The target is a DUF86 domain-containing protein from Candidatus Collierbacteria, possibly a single domain of it: MNPLDNQIVTRKCSLILLDLTKLETYKNLSINKYVEDDLIQAITERYLEKILTRVIDINYHILTHKHKVIPKDYTDSFDLMLKFDEITEELHKNMRPAAGLRNHLSHEYDTIDPEQIYKGMQNVLKYLHPYLKHIFKNNPEK

The starting binder is a nanobody (VHH), numbered sequentially rather than by an antibody scheme: EVQLVESGGGVVQPGGSLRLSCVASRIIRRLVGVAWYRQTPGNQRDWLATILMIDSTAYADSVKGRFTVSRDNAKNTVYLQMNSLRPEDTALYYCRDPANGYWGQGTLVTVSS

The two are predicted to dock like this:
Amino acid sequence: MNPLDNQIVTRKCSLILLDLTKLETYKNLSINKYVEDDLIQAITERYLEKILTRVIDINYHILTHKHKVIPKDYTDSFDLMLKFDEITEELHKNMRPAAGLRNHLSHEYDTIDPEQIYKGMQNVLKYLHPYLKHIFKNNPEK
Amino acid sequence: EVQLVESGGGVVQPGGSLRLSCVASRIIRRLVGVAWYRQTPGNQRDWLATILMIDSTAYADSVKGRFTVSRDNAKNTVYLQMNSLRPEDTALYYCRDPANGYWGQGTLVTVSS
């Protein structure tokens, strides 16, 4: 086995951190300006989709390999992460809505409300660093 | 070209210290994490330590308390401080950018009396 396979959580966190730096350029944008600019909406939606997909992928990886369980859906992945003490109640409360946001961003007949996306973006910008720090602390490389 | 360069390897006596550097060169991407590895002939690369730019570090049990990873964002550089070196620390040391998959070329550390 390639020892680099034991670095999966680190690699996924690093990829999220790269994309998060792009999203941070819009951190101080007001909701009114966000709703008026469809180019910024498209850019931020793309980065949010990539980021949230990887967060959920980290959840699934840890749950399946460490805890031997398969989440029923994206929301359940966050619930199970709390159940197995991989994240705190605060992180669970604030990041669980990301499952619904990720589903909306998939564009499977969902209408995307820019205010909802903006609020989700601000929530991700606030809570994703502590989420990843907690994950990394609980899942050290081998 | 080469996106990561290790330096600082050399020959040192047991109990000595070395500081390795991992410098990211001329790539527009910023380092968000660096992992250090070492390799002896005929063996796999062994993970030693990782630093992520969210103020998170992790260490392999074999080096905890002896090795410290740190960073200088202004220089786009990560350091591995190695103290209390032992003959079994003799190896080729690599840094890796986990996000982009880049490896450095390696820097040789020899611990011998």
């Amino acid at each position: 086995m390639n020892p680099l396979d034991n670095q999966i959580v680190t690699r996924k966190c690093s990829l999220i951190l790269l994309d998060l730096t792009k999203l941070e350029t819009y951190k101080n944008l007001s909701i009114n300006k966000y709703v008026e600019d469809d180019l910024i909406q498209a850019i931020t939606e793309r980065y949010l989709e990539k980021i949230l997909t990887r967060v959920i992928d980290i959840n699934y990886h840890i749950l399946t390999h460490k805890h031997k369980v398969i989440p029923k859906d994206y929301t359940d992945s966050f619930d199970l992460m709390l159940k197995f003490d991989e994240i705190t109640e605060e992180l669970h409360k604030n990041m669980r809505p990301a499952a619904g946001l990720r589903n909306h961003l998939s564009h499977e007949y969902d209408t995307i409300d820019p205010e909802q996306i903006y609020k989700g973006m601000q929530n991700v910008l606030k809570y994703l660093h502590p989420y990843l720090k907690h994950i990394f602390k609980n899942n050290p490389e081998k | 070209e080469v996106q990561l360069v290790e330096s600082g390897g050399g020959v040192v006596q047991p109990g000595g210290s070395l500081r390795l550097s991992c410098v990211a060169s001329r790539i527009i991407r910023r380092l968000v994490g660096v992992a250090w590895y070492r390799q002896t002939p005929g063996n796999q690369r062994d993970w030693l330590a990782t630093i992520l730019m969210i103020d998170s570090t992790a260490y392999a049990d074999s080096v905890k308390g002896r090795f410290t990873v740190s960073r200088d964002n202004a220089k786009n550089t990560v350091y591995l401080q190695m103290n209390s070196l032992r003959p079994e620390d003799t190896a080729l040391y690599y840094c890796r950018d986990p996000a982009n998959g880049y490896w450095g070329q390696g820097t040789l550390v020899t611990v011998s009396s």

The site is mostly helical. The binder's CDR1 and CDR3 rest on a target stretch from Thr10 to Leu18, while CDR2 covers a second stretch from His129 to Phe136, and framework Trp47 meets the target's tail at Glu141 and Lys142. Every structure and outcome here is a computational prediction, not a measurement. Mutations are always in the binder, and each design is compared with the baseline, the best design so far.

## Design 1: positions 55 and 100

Aspartate 55 to glycine with asparagine 100 to proline underperforms in silico. The original residues only graze the target's Lys133 and Leu18, yet the mutant has no reliable pose. Glycine loosens a backbone and proline constrains it, so altered loop shape may be responsible.

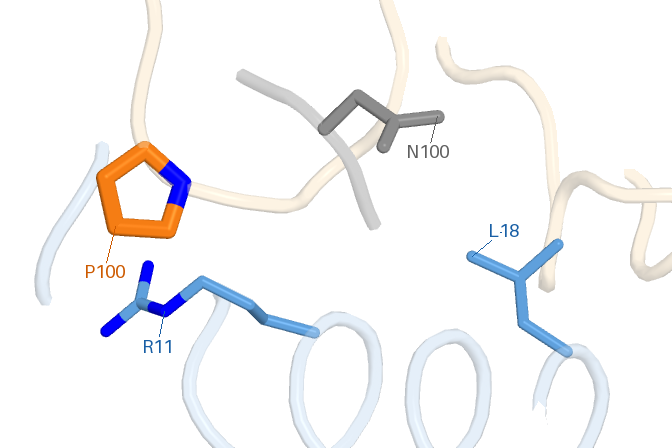
Asparagine 100 to proline, overlaid on the baseline pose near Arg11 and Leu18, with the old side chain gray, the new one orange and target residues blue. Each close-up shows one of several predicted models, with close polar atoms joined by dashes; the text goes by what most predictions agree on, which may be fewer bonds.

## Design 2: positions 56 and 99

Serine 56 to glutamate and alanine 99 to leucine give a predicted loss. Ser56 lies against the target's Phe136, and Ala99 against its Ser14, Leu15 and Leu18. No convincing complex forms, perhaps because both replacements need more room.

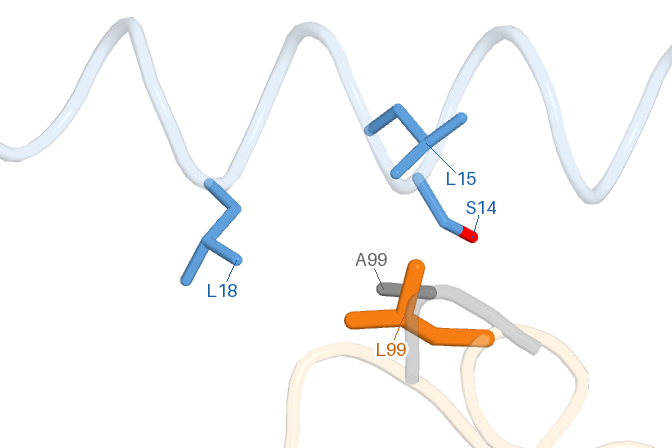
Alanine 99 to leucine beside target Ser14, Leu15 and Leu18.

## Design 3: positions 52 and 99

Changing leucine 52 to proline and alanine 99 to serine also brings a predicted loss, with the binder's placement uncertain. Proline could distort CDR2 where Leu52 meets the target's Phe136, while serine puts a hydroxyl near two target leucines.

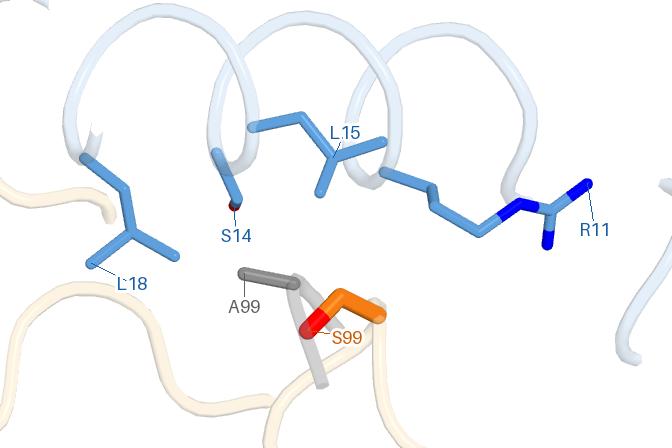
Alanine 99 to serine, overlaid on the baseline pose near target Arg11, Ser14, Leu15 and Leu18.

## Design 4: positions 99 and 100

With alanine 99 to tryptophan and asparagine 100 to serine, the binder underperforms in silico. No dependable pose emerges. Asn100 hardly engages the target, so the likelier difficulty is fitting an indole where a methyl group meets the helix.

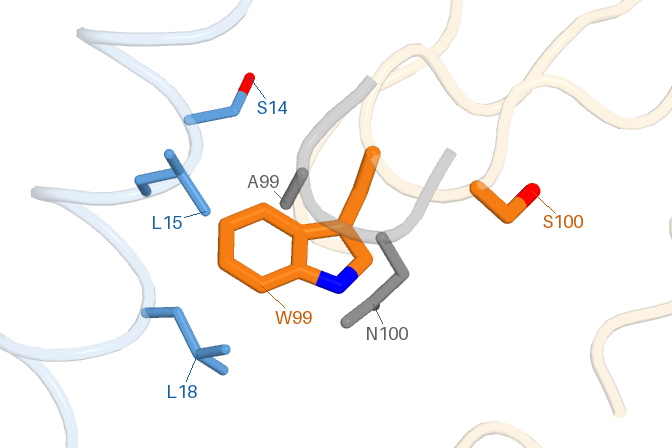
Alanine 99 to tryptophan and asparagine 100 to serine, with target Ser14, Leu15 and Leu18.

## Design 5: positions 29 and 52

Arginine 29 to valine plus leucine 52 to phenylalanine yields a predicted loss. Arg29 has no lasting target contact, whereas Leu52 leans on the target's Phe136. Aromatic rings can pair well, but the unresolved pose suggests this one may not fit.

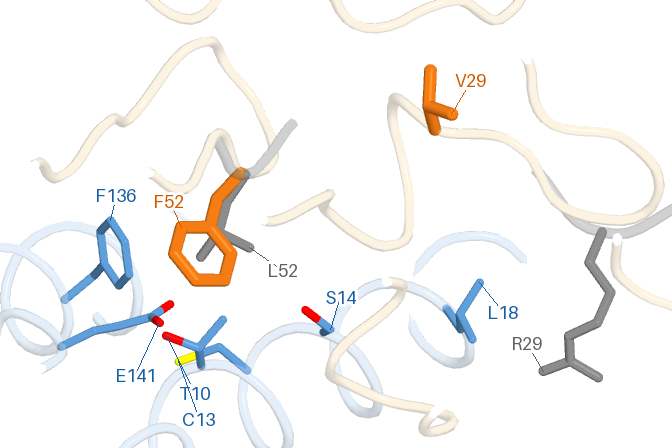
Leucine 52 to phenylalanine and arginine 29 to valine, overlaid on the baseline pose with target Ser14, Leu18 and Phe136.

## Design 6: positions 32 and 50

The pairing of valine 32 to leucine with threonine 50 to serine underperforms in silico. Val32 nestles against target Ser14, Leu17 and Leu18; Thr50 touches Phe136 and hydrogen-bonds to Glu141. Both changes are conservative, but a longer chain or a missing methyl may explain why the pose becomes doubtful.

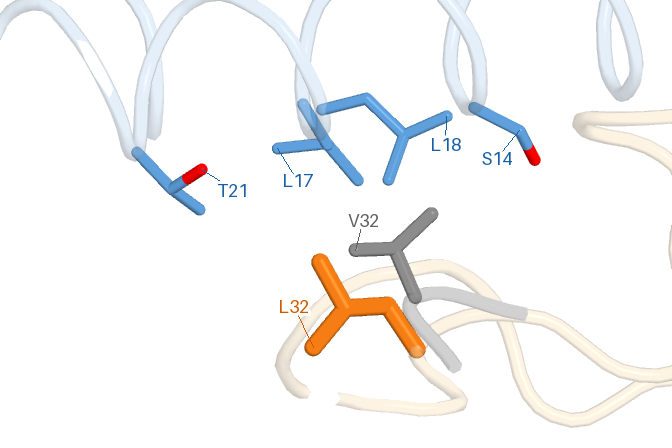
Valine 32 to leucine, overlaid on the baseline pose near target Ser14, Leu17, Leu18 and Thr21.

## Design 7: positions 52 and 58

A predicted loss follows leucine 52 to tyrosine and alanine 58 to leucine. Both original residues contact the target's Phe136, and enlarging them together plausibly crowds that ring. The binder finds no clear placement.

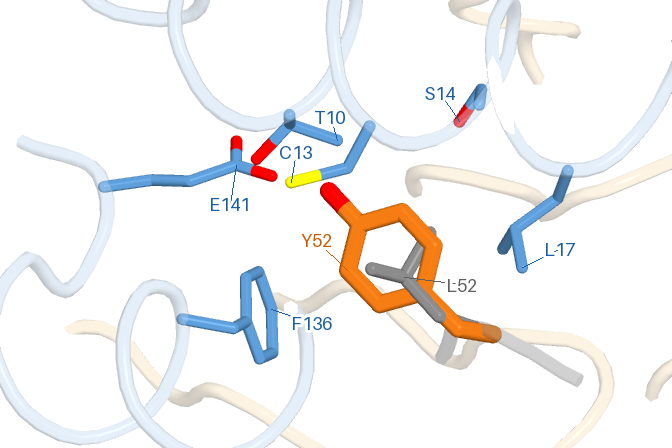
Leucine 52 to tyrosine, overlaid on the baseline pose near target Cys13, Leu17 and Phe136.

## Design 8: positions 29 and 99

Arginine 29 to leucine with alanine 99 to valine underperforms in silico, without a trustworthy pose. Of the two original residues, only Ala99 steadily touches the target. Its place on the helix may suit alanine specifically, although every replacement has come with a second mutation.

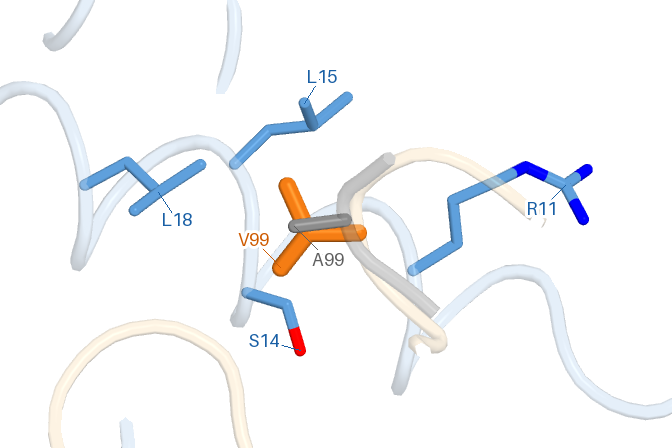
Alanine 99 to valine, overlaid on the baseline pose near target Arg11, Ser14, Leu15 and Leu18.

## Design 9: positions 50 and 52

Threonine 50 to histidine and leucine 52 to asparagine produce a predicted loss. The modelled complex is unreliable. Two residues covering the target's Phe136 become more polar, and histidine may not reproduce threonine's hydrogen bond to Glu141.

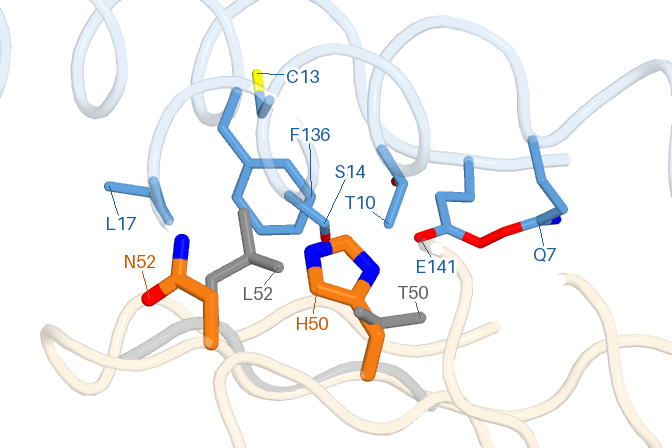
Threonine 50 to histidine and leucine 52 to asparagine, overlaid on the baseline pose near target Phe136 and Glu141.

## Design 10: positions 50 and 98

The design carrying threonine 50 to lysine and proline 98 to asparagine underperforms in silico. Lysine might seem a partner for the target's Glu141, but no credible pose supports that pairing. Its length may be awkward beside Phe136, and Pro98's nonpolar contact with target Thr10 is also at stake.

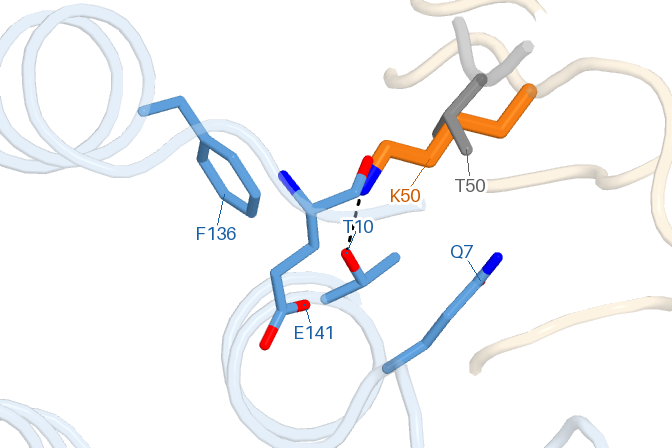
Threonine 50 to lysine with target Gln7, Thr10, Phe136 and Glu141.

## Design 11: positions 52 and 54

Leucine 52 to phenylalanine, now with isoleucine 54 to leucine, gives a predicted loss. Ile54 spans the target's two stretches, touching Leu17, His129, Leu132 and Lys133. The pose is again indeterminate, and the phenylalanine shared with design 5 is a reasonable suspect.

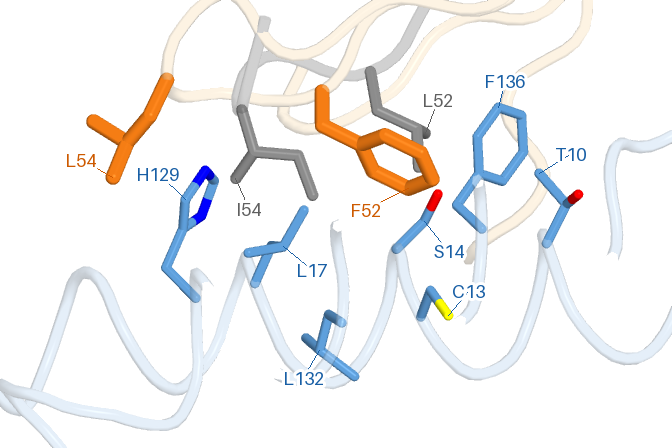
Leucine 52 to phenylalanine and isoleucine 54 to leucine, with target Leu17, His129, Leu132 and Phe136.

## Design 12: positions 29 and 54

Arginine 29 to phenylalanine with isoleucine 54 to valine performs on a par with the baseline in silico. Phe29, like arginine, makes no persistent contact. Val54 gives up the target's Leu132 but keeps Leu17, His129 and Lys133, so a shorter branched chain appears sufficient. The starting design remains the baseline.

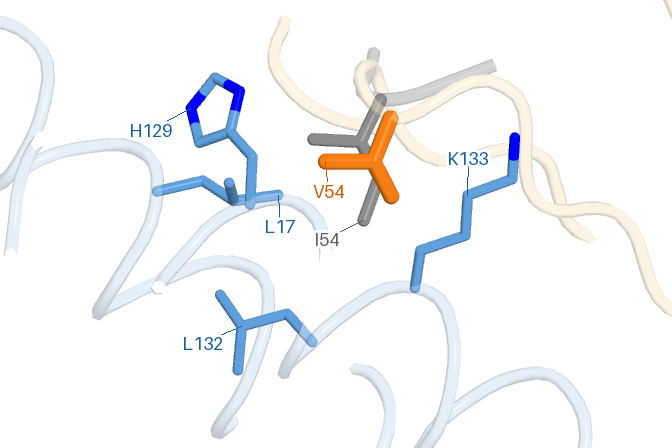
Isoleucine 54 to valine among target Leu17, His129, Leu132 and Lys133.

## Design 13: positions 58 and 98

Alanine 58 to glycine and proline 98 to isoleucine deliver a large predicted gain. Where Pro98 meets only the target's Thr10, Ile98 covers Thr10, Arg11 and Ser14 and forms a backbone hydrogen bond to Arg11. Gly58 nearly withdraws from Phe136, while the binder's Met53 newly reaches target Thr21. The broader CDR3 contact is an attractive explanation, though neither mutation is tested alone. Both enter the baseline.

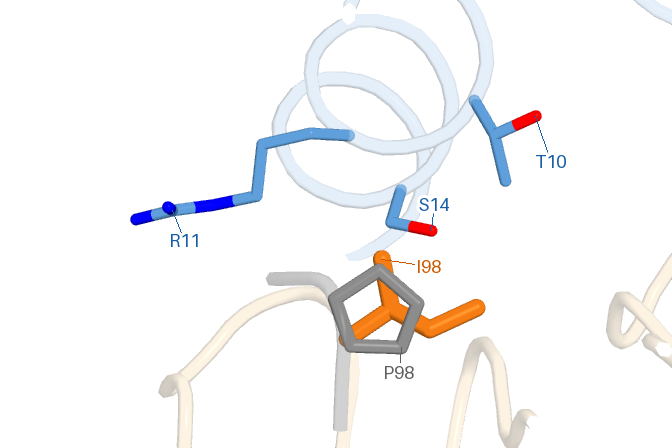
Proline 98 to isoleucine against target Thr10, Arg11 and Ser14.

## Design 14: positions 29 and 30

Arginine 29 to glycine with arginine 30 to methionine underperforms the new baseline in silico. In that baseline, Arg29 brushes the target's Lys22, and Arg30 rests on Thr21 and forms a salt bridge with Glu24. All these contacts disappear, and Met30 merely skims Leu18, which suggests that CDR1 loses some of its hold.

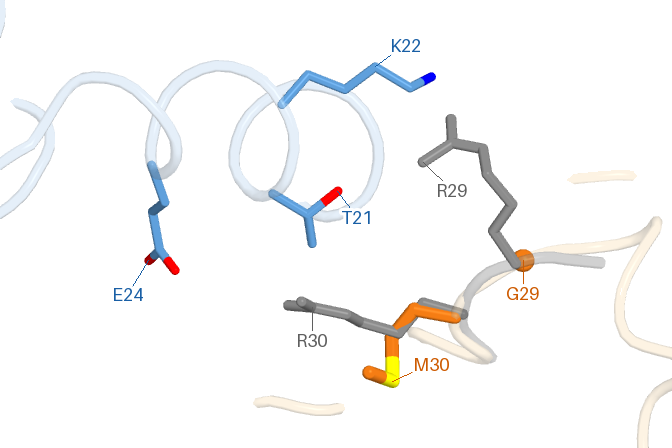
Arginine 29 to glycine and arginine 30 to methionine, with target Thr21, Lys22 and Glu24.

## Design 15: positions 28 and 98

Isoleucine 28 to glycine and isoleucine 98 to valine leave the prediction essentially unchanged. Position 28 has no steady contact either way. Val98 retains the target's Thr10, Arg11 and Ser14 without the backbone hydrogen bond, so branched packing probably matters more than that bond. Neither mutation is kept.

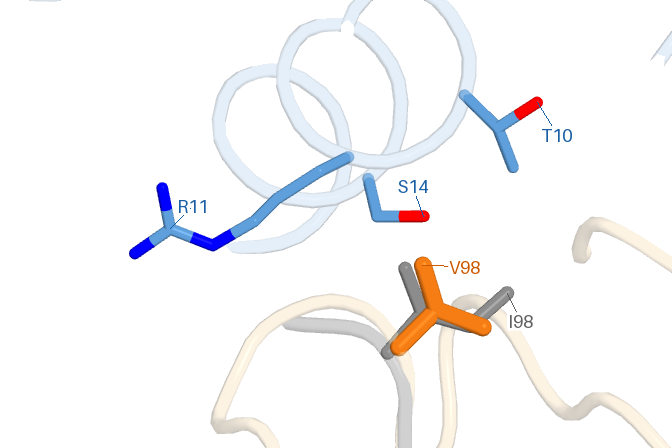
Isoleucine 98 to valine against target Thr10, Arg11 and Ser14.

## Design 16: positions 30 and 56

With arginine 30 to isoleucine and serine 56 to alanine, the binder outperforms the baseline in silico. Ile30 sacrifices the salt bridge to the target's Glu24 but, unlike Met30, stays on Thr21, which the binder's Arg29 now hydrogen-bonds. Ala56 still touches Phe136, and shedding a hydroxyl may suit that nonpolar ring. The salt bridge thus seems dispensable, but the gain cannot be assigned to either mutation. Both are carried forward.

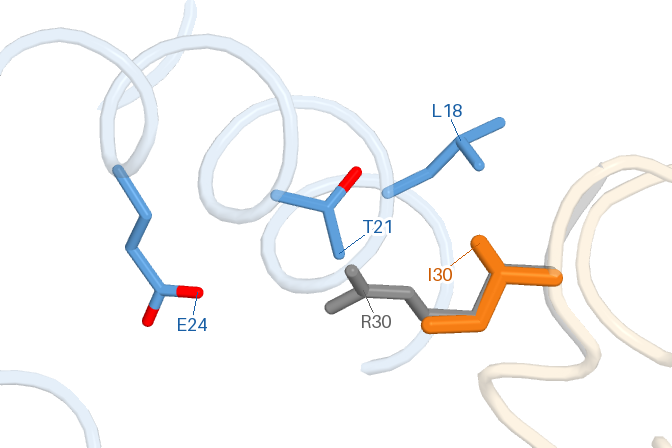
Arginine 30 to isoleucine near target Leu18, Thr21 and Glu24.

## Design 17: positions 29 and 50

Arginine 29 to leucine and threonine 50 to glutamate cause a large predicted loss, leaving no well-defined pose. Leucine cannot make Arg29's hydrogen bond to the target's Thr21. Glutamate replaces the hydroxyl bonded to target Glu141 with a like charge, probably inviting repulsion. The baseline stands.

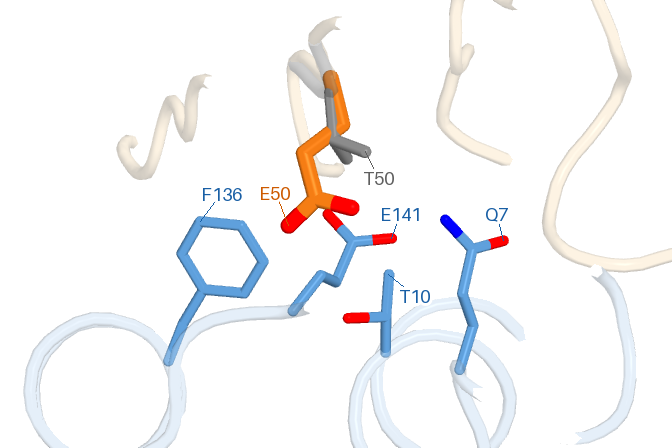
Threonine 50 to glutamate, overlaid on the baseline pose near target Gln7, Thr10, Phe136 and Glu141.

## What the predictions favor

Design 16 is the best overall, combining Ile30, Ala56, Gly58 and Ile98: EVQLVESGGGVVQPGGSLRLSCVASRIIRILVGVAWYRQTPGNQRDWLATILMIDATGYADSVKGRFTVSRDNAKNTVYLQMNSLRPEDTALYYCRDIANGYWGQGTLVTVSS

It far outperforms the starting design in silico, although its predicted interface carries only moderate confidence.

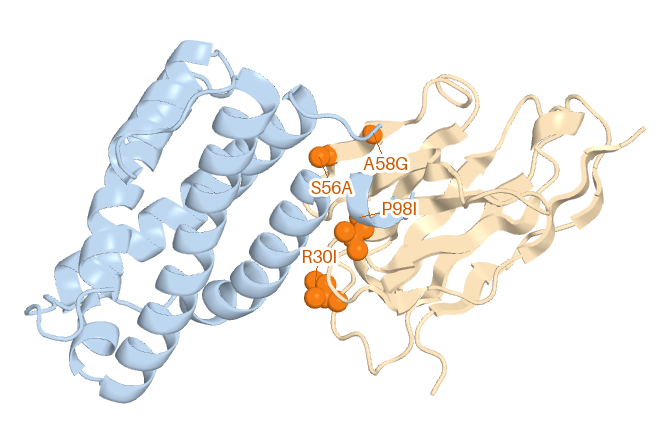
The final complex, with the target pale blue, the binder pale orange and side chains that differ from the start as orange spheres.

Along the target's Thr10 to Thr21 stretch, the predictions favor compact nonpolar side chains: isoleucine or valine at binder position 98, alanine at 99, valine at 32 and isoleucine at 30. The binder's Met53 adds packing and Arg29 a hydrogen bond at Thr21, while isoleucine or valine at 54 bridges to the second stretch.

Around the target's Phe136, they favor leucine at 52, small residues at 56 and 58, and threonine at 50, whose hydroxyl reaches Glu141. The binder's Trp47, Tyr37 and Arg96 contact the target's two ends but are never varied.

Because mutations come in pairs, the cautions are inferences: avoid aromatic, polar or proline replacements at 52, charged or bulky residues at 50, added bulk around Phe136, and departures from alanine at 99. Close fit with modestly sized side chains appears to serve this target best.